An antibody Fv against wallaby interleukin-5

A tryptophan near the end of the last helix marks this site on interleukin-5 from the tammar wallaby, Notamacropus eugenii. The binder is an antibody Fv, changed one swap at a time. Every structure and binding outcome here is computed rather than measured.

Target: GIATGNPVSRLVTETLSLITAHRTLLIGNGTLRISIPDPQNHPLCIEEIFQGIETLKNQTAEENVVEKIFQNLSSLKGYITAKEKQCGGERRRVEQFLDYLEEFLRTINIEWNTEWTVES

Starting Fv: VH: QVQLVQSGAEVKKPGSSVKVSCKASGYTFTDYGINWVRQAPGQGLEYLGIILPIFGMRNYNEKFKGRVTITADKSTSTAYMELSSLRSEDTAVYYCARGPILLLLAGDDDDVWGQGTMVTVSS VL: DVVMTQSPLSLPVTLGQPASISCRSSQSLVLPFGNNLLYWFQQRPGQSPRRLIYQASNRASGVPDRFSGSGSGTDFTLKISRVEAEDVGVYYCMQSLQKPWTFGQGTKLEIK

Backbone model:
Amino acid sequence: GIATGNPVSRLVTETLSLITAHRTLLIGNGTLRISIPDPQNHPLCIEEIFQGIETLKNQTAEENVVEKIFQNLSSLKGYITAKEKQCGGERRRVEQFLDYLEEFLRTINIEWNTEWTVES
Amino acid sequence: QVQLVQSGAEVKKPGSSVKVSCKASGYTFTDYGINWVRQAPGQGLEYLGIILPIFGMRNYNEKFKGRVTITADKSTSTAYMELSSLRSEDTAVYYCARGPILLLLAGDDDDVWGQGTMVTVSS
Amino acid sequence: DVVMTQSPLSLPVTLGQPASISCRSSQSLVLPFGNNLLYWFQQRPGQSPRRLIYQASNRASGVPDRFSGSGSGTDFTLKISRVEAEDVGVYYCMQSLQKPWTFGQGTKLEIK
């Protein structure tokens, strides 16, 4: 058919929903610190995001939710093939890392929020 | 070396169609998008649309809605732009240009342009 | 459509002197991360365009450091600190925030 799913938008929307629904549990007691990229530099810091998710996965009782987020981000990485850079950044609370991740996902969604047609 | 090589110049009559090819080499074709831009003689640049070969997804400038079709053949690493119902105003140099799939992830060296294809529409 | 307006449209410059080109958009081009989806292209006579600046202020590979971009939101500037003979050509700004991507009218740089 003419209409097809947008795999990037689907993964972004699903991941945002997971973060929103489980935000309090993901934050936990607030003692964990995760390196986040400087938001003023650029979104090429995808590797920092994956490192942060791994840190969160190893430290939280909510392993199933974090694993799903990781899987969705891994799938997104397969569609985002631009050259990756490590940006380095300060270690921040989990809440701040989740804010960064949500903003990164919303920014991707803004760029991909357009009418696409699919060649069959 | 990364390059985009376009098909040769064409002379067309009004009401006909033209299909310009853009063959990519020197990189993984599905890692980037292919944009199409035209330039009428003595005029500025005008965007036509984009294809993302990895997904087969396309977006067209609505100005050309119904007249422009952009396709790609992953097996030959070639993108195509077809413009139908040609008019004299469509006389232009047509360019293909490689760009990132996500502009948020643009890098220093993503930009590669074809040499351009002159399309002349005259009676 | 986002309208991109360049000034001046014609820019005669004495060799070795600075040049400045303005680009204004009808909508803000800034993203939540503070980056701007604004690009500068150069087209030398008889050649295909090439990208000079991406995301308002980042030089593309192989672009001399005499070229710089600045600005945010709706107002952007391309500067050439010392114009050389090879800089003759037409310069375009382009926005990529909203499809269709749109270009400014072009600024023709010439040596006096």
């Amino acid at each position: 058919g003419i209409a097809t799913g947008n795999p990037v938008s689907r993964l972004v929307t699903e991941t945002l929903s997971l973060i929103t629904a489980h935000r309090t549990l993901l934050i936990g007691n607030g003692t964990l610190r995760i390196s986040i990229p400087d938001p003023q530099n650029h979104p090429l810091c995808i590797e920092e995001i994956f490192q942060g998710i791994e840190t969160l996965k190893n430290q939280t009782a909510e392993e199933n939710v974090v694993e799903k987020i990781f899987q969705n981000l891994s799938s997104l990485k397969g569609y985002i093939t631009a050259k990756e850079k490590q940006c380095g950044g300060e270690r921040r609370r989990v809440e701040q890392f989740l804010d960064y991740l949500e903003e990164f996902l919303r920014t991707i969604n803004i760029e991909w929020n357009t009418e696409w047609t699919v060649e069959s | 070396q990364v390059q985009l090589v376009q098909s040769g110049a064409e002379v067309k009559k009004p009401g006909s169609s033209v299909k310009v090819s853009c063959k990519a080499s020197g990189y993984t074709f599905t890692d980037y998008g292919i944009n199409w831009v035209r330039q009428a003689p003595g005029q500025g640049l005008e965007y036509l649309g984009i294809i993302l070969p990895i997904f087969g997804m396309r977006n067209y400038n609505e100005k050309f809605k119904g007249r422009v079709t952009i396709t790609a053949d992953k097996s030959t690493s070639t993108a195509y732009m077809e413009l139908s119902s040609l008019r004299s105003e469509d006389t232009a140099v047509y360019y293909c240009a490689r760009g990132p799939i996500l502009l948020l992830l643009a890098g220093d060296d993503d930009d590669v342009w074809g040499q351009g294809t002159m399309v002349t529409v005259s009676s | 459509d986002v309208v991109m307006t360049q000034s001046p449209l014609s820019l005669p410059v004495t060799l070795g002197q600075p040049a400045s080109i303005s680009c204004r958009s009808s909508q803000s081009l800034v993203l939540p991360f503070g980056n701007n989806l604004l690009y500068w292209f150069q087209q030398r006579p008889g050649q295909s365009p090439r990208r000079l600046i991406y995301q308002a202020s980042n030089r593309a590979s192989g672009v001399p450091d005499r070229f710089s971009g600045s600005g945010s939101g709706t107002d952007f500037t391309l500067k050439i600190s010392r114009v050389e003979a090879e800089d003759v050509g037409v310069y375009y700004c382009m926005q990529s925030l909203q499809k269709p991507w749109t270009f400014g009218q072009g600024t023709k740089l010439e040596i006096k």

Numbering runs sequentially along each chain. Binder residues carry VH or VL, and all others belong to the target.

That tryptophan is Trp112, and in the starting model it lies between CDR-H2 and CDR-H3. CDR-H2 also covers Trp116 and makes backbone hydrogen bonds with the target's tail, while CDR-L1 rests against the helix around Glu103.

The first round tries VL P32R, which probably binds worse than the starting design in the prediction. In CDR-L1, VL Pro32 lies against Glu103 and Ile110. Arginine might seem a natural partner for the glutamate, but it only grazes it and leaves Ile110 altogether. A compact, rigid ring may suit this helix surface better than a long, flexible charge. The proline stays.

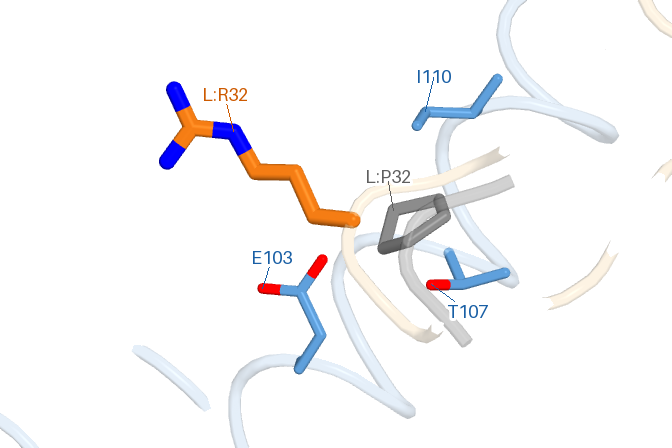
VL P32R beside Glu103, Thr107 and Ile110, with the old side chain gray, the new one orange and target residues blue. Dashes in these pictures mark polar contacts in a single prediction; a bond that most other predictions lack is treated as absent in the text.

With VH L105G, predicted binding stays about level. This CDR-H3 leucine touches Pro43, Ile80 and Ala82, whereas glycine merely brushes the stretch from Ile80 to Ala82. New contacts elsewhere, including a hydrogen bond from the VL Phe33 backbone to His42, may offset the lost side chain. The swap is not kept.

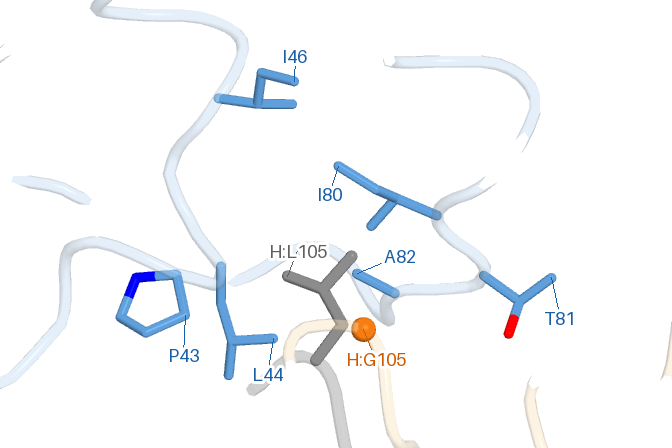
VH L105G with Pro43, Ile80, Thr81 and Ala82.

After VH L52V, the modelled interface is plausibly a little more stable. Valine sits in CDR-H2 against Trp112 and Trp116, just as leucine does. Nearby, the VH Ile101 backbone gains a hydrogen bond to Trp112 and VH Met57 reaches Asn6, so the shorter side chain perhaps lets its neighbours settle closer. This becomes the running best.

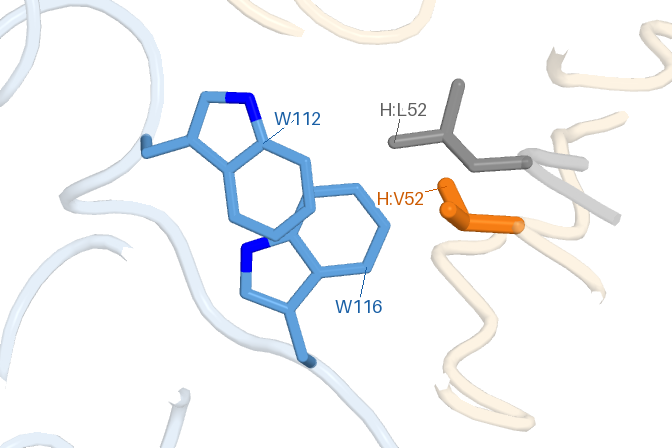
VH L52V with Trp112 and Trp116.

The next round tries VH L102I, which is predicted to bind far better than the running best. Leucine at this CDR-H3 position meets Ile108, Glu111 and Trp112, and isoleucine keeps the two hydrophobic partners while dropping the glutamate. Branching closer to the backbone may fit that nonpolar surface better or steady the loop, though the contacts hardly explain so large a gain. The swap is carried forward alongside VH Val52.

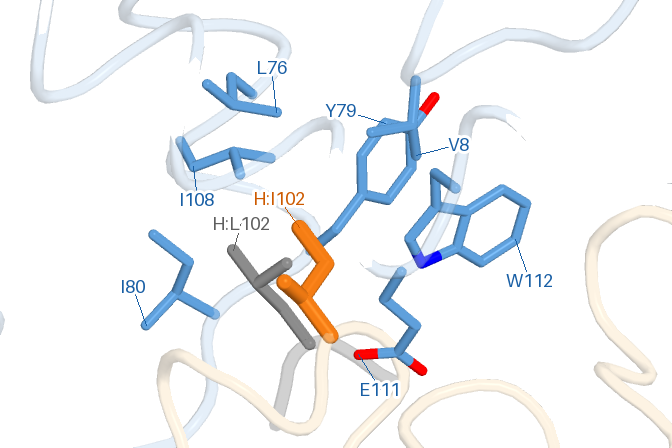
VH L102I among Tyr79, Ile80, Ile108, Glu111 and Trp112.

Given VL N58T, computed binding holds roughly steady. VL Asn58 in CDR-L2 hydrogen-bonds to His42, while the shorter threonine finds no lasting contact. Either that bond is worth little, or a new salt bridge between VH Asp108 and Lys83 helps make up for it. The asparagine is retained.

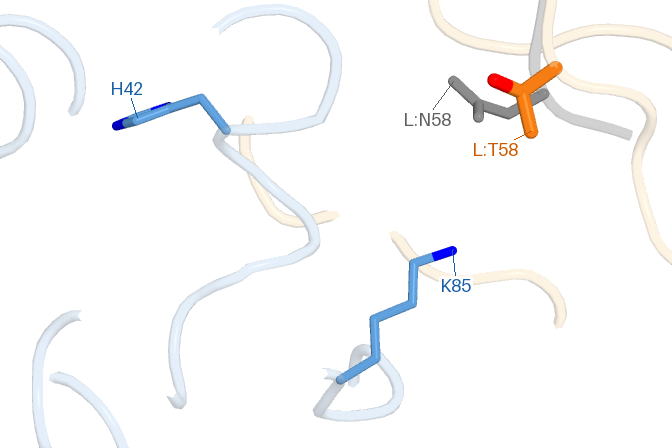
VL N58T with His42 and Lys85.

After VH V52L, the predicted interface is plausibly much less stable. The restored leucine still touches Trp112 and Trp116, but VH Phe55 loses Val8 and Trp112, and VH Gly56 loses its backbone hydrogen bond with Glu119. The extra bulk seems to disturb the rest of CDR-H2. The penalty is much larger than the earlier gain from valine, which suggests that size here matters more once VH Ile102 is present. Valine stays.

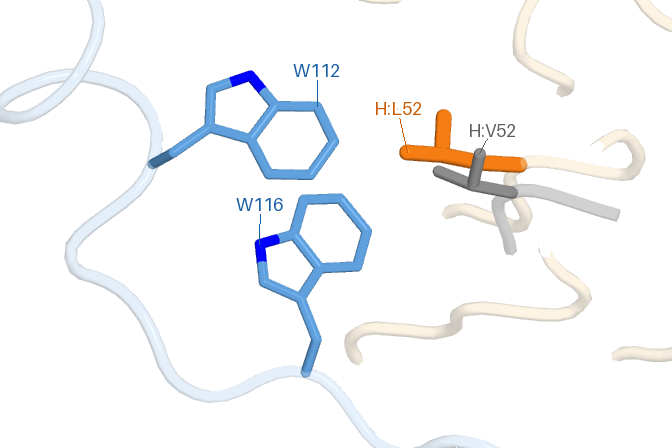
VH V52L with Trp112 and Trp116.

Relative to the running best, VH F55Y is expected to bind far worse. VH Phe55 in CDR-H2 nestles among Pro7, Val8, Tyr79 and Trp112. Tyrosine keeps only Tyr79 of these, lying instead against Gly78 and hydrogen-bonding to its backbone, and the bond between VH Gly56 and Glu119 goes too. The nonpolar cluster probably cannot accommodate a hydroxyl, and the new bond looks like poor compensation. The swap is set aside.

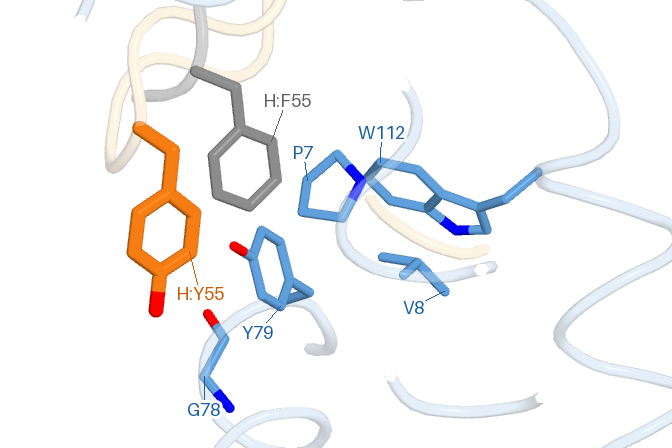
VH F55Y with Pro7, Val8, Gly78, Tyr79 and Trp112.

With VL K99V, predicted binding drops. VL Lys99 in CDR-L3 only skims Glu111 and Thr114, and valine makes no consistent contact. VH Arg58 and VH Asn59 also lose hydrogen bonds to the backbone of the tail. The lysine's positive charge may be useful near Glu111 even without a close pairing, and the running best keeps it.

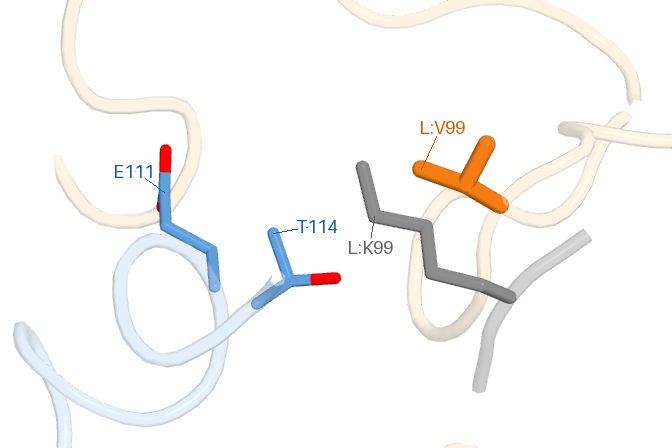
VL K99V with Glu111 and Thr114.

The modelled interface after VL N35F is plausibly as stable as before. The CDR-L1 asparagine touches Pro43, and the larger ring adds His42. Meanwhile VL Phe33 loses Phe104 and VH Leu105 loses Ile108, so the swap appears to redistribute packing with no net benefit. It is not adopted.

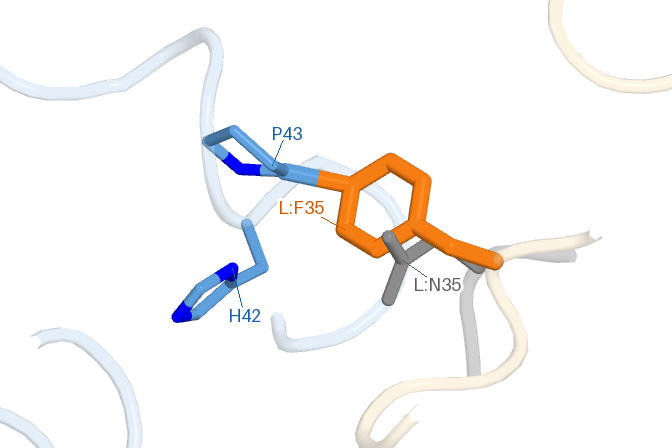
VL N35F with His42 and Pro43.

Compared with the running best, VH R58A probably binds better, by the prediction. VH Arg58 in CDR-H2 lies along Thr117 and Glu119, bonding to the Thr117 backbone through both its side chain and its main chain. Alanine keeps just the main-chain bond. Elsewhere VH Asn59 gains a hydrogen bond to Thr114, VH Ile54 meets Tyr79 and VH Asp31 meets Thr81, although VH Leu104 loses its backbone bond to Glu111. Shedding a long side chain may let the loop seat more comfortably. The alanine joins the running best.

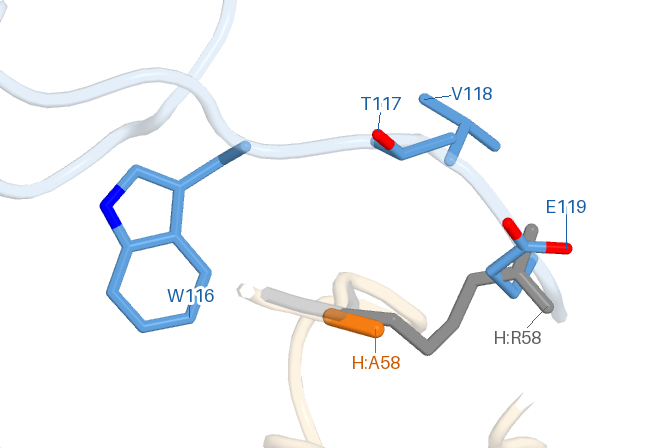
VH R58A with Trp116, Thr117, Val118 and Glu119.

Given VH D31T, computed binding falls. The CDR-H1 aspartate rests on Thr81, which threonine scarcely reaches, and both VH Ile54 and VH Ile101 come away from Tyr79. New hydrogen bonds to Thr81 and Glu111 from CDR-H3 apparently do not make up for the looser packing. The aspartate remains.

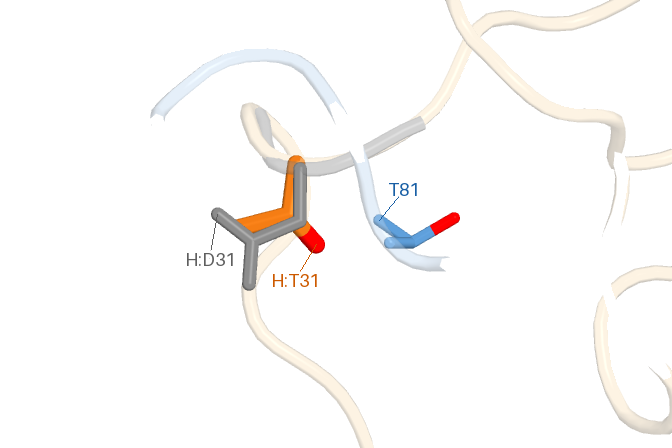
VH D31T with Thr81.

Another round tries VL K99V, now with VH Ala58 in place, and the predicted interface is plausibly less stable. The lysine's glancing contacts with Glu111, Thr114 and Trp116 disappear. Most knock-on changes differ from the earlier attempt, though VH Ile101 loses Tyr79 both times. The repeated result suggests that the lysine's charge or reach matters, or that valine sits badly in this loop. Lysine stays again.

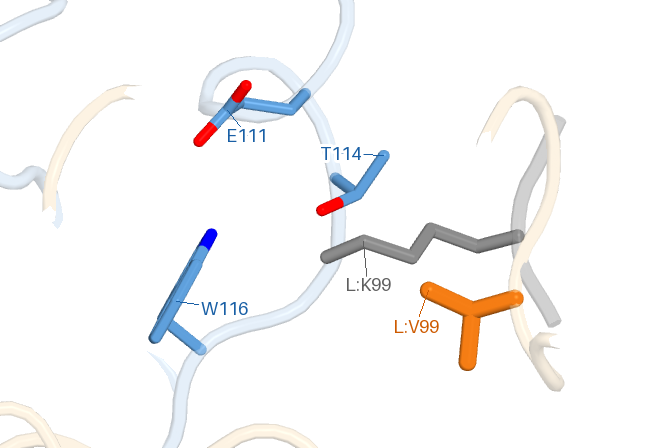
VL K99V with Glu111, Thr114 and Trp116.

Against the running best, VH F55S is predicted to bind far worse. Serine retains Tyr79 but gives up Pro7, Val8 and Trp112, and the VH Ile101 backbone loses its bond to Trp112. Tyrosine forfeits the same partners, so the position seems to need a side chain that is both large and wholly nonpolar. Phenylalanine is kept.

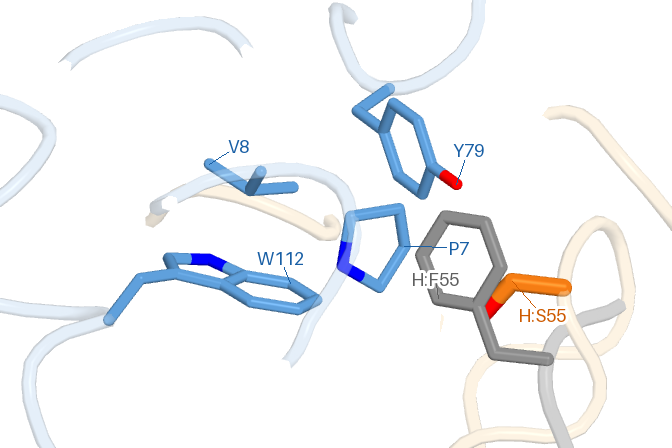
VH F55S with Pro7, Val8, Tyr79 and Trp112.

With VH I51Y, modelled binding stays about level. The CDR-H2 isoleucine is only just in reach of Glu119, whereas tyrosine lies against it and hydrogen-bonds to its backbone. A bond so near the end of the target chain may do little more than replace one to water. The running best is unchanged.

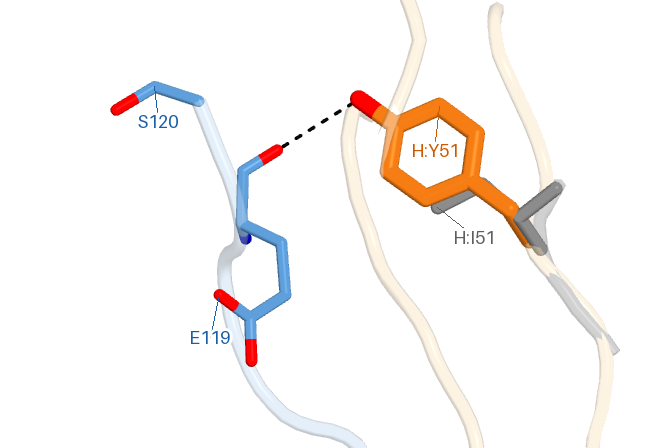
VH I51Y with Glu119 and Ser120.

The best design overall carries VH L52V, VH R58A and VH L102I. It is predicted to bind far better than the start, and its interface is modelled with confidence.

Final Fv: VH: QVQLVQSGAEVKKPGSSVKVSCKASGYTFTDYGINWVRQAPGQGLEYLGIIVPIFGMANYNEKFKGRVTITADKSTSTAYMELSSLRSEDTAVYYCARGPIILLLAGDDDDVWGQGTMVTVSS VL: DVVMTQSPLSLPVTLGQPASISCRSSQSLVLPFGNNLLYWFQQRPGQSPRRLIYQASNRASGVPDRFSGSGSGTDFTLKISRVEAEDVGVYYCMQSLQKPWTFGQGTKLEIK

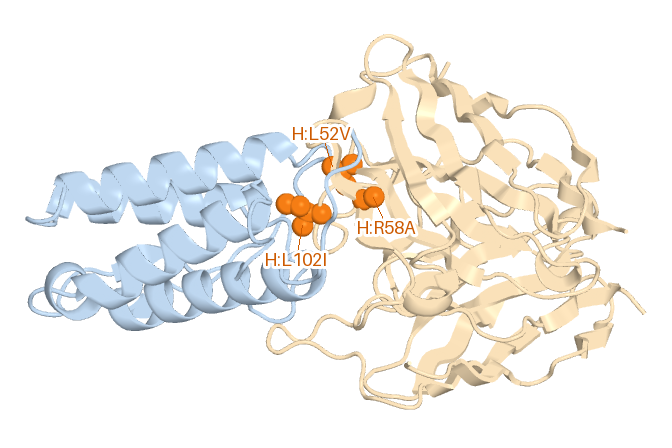
The whole final complex, with the target pale blue, the binder pale orange and the side chains of VH Val52, VH Ala58 and VH Ile102 as orange spheres.

What the predictions favor on this target is closely fitted nonpolar packing around Trp112, supplied by CDR-H2 and CDR-H3. That means phenylalanine at VH 55 for the cluster of Pro7, Val8, Tyr79 and Trp112, valine at VH 52 against the two tryptophans, and isoleucine at VH 102 beside Ile108. Along the tail they favor backbone pairing through VH Gly56 and VH 58, where a small alanine does better than arginine. At the rim, they favor keeping VL Pro32 over arginine, VH Asp31 over threonine and VL Lys99 over valine.

The predictions argue most strongly against a hydroxyl-bearing side chain at VH 55 and, with VH Ile102 present, against leucine at VH 52. Extra aromatic contacts at VL 35 or VH 51 bring no clear predicted benefit, so the shape of the side chains around Trp112 deserves attention before new contacts at the edge.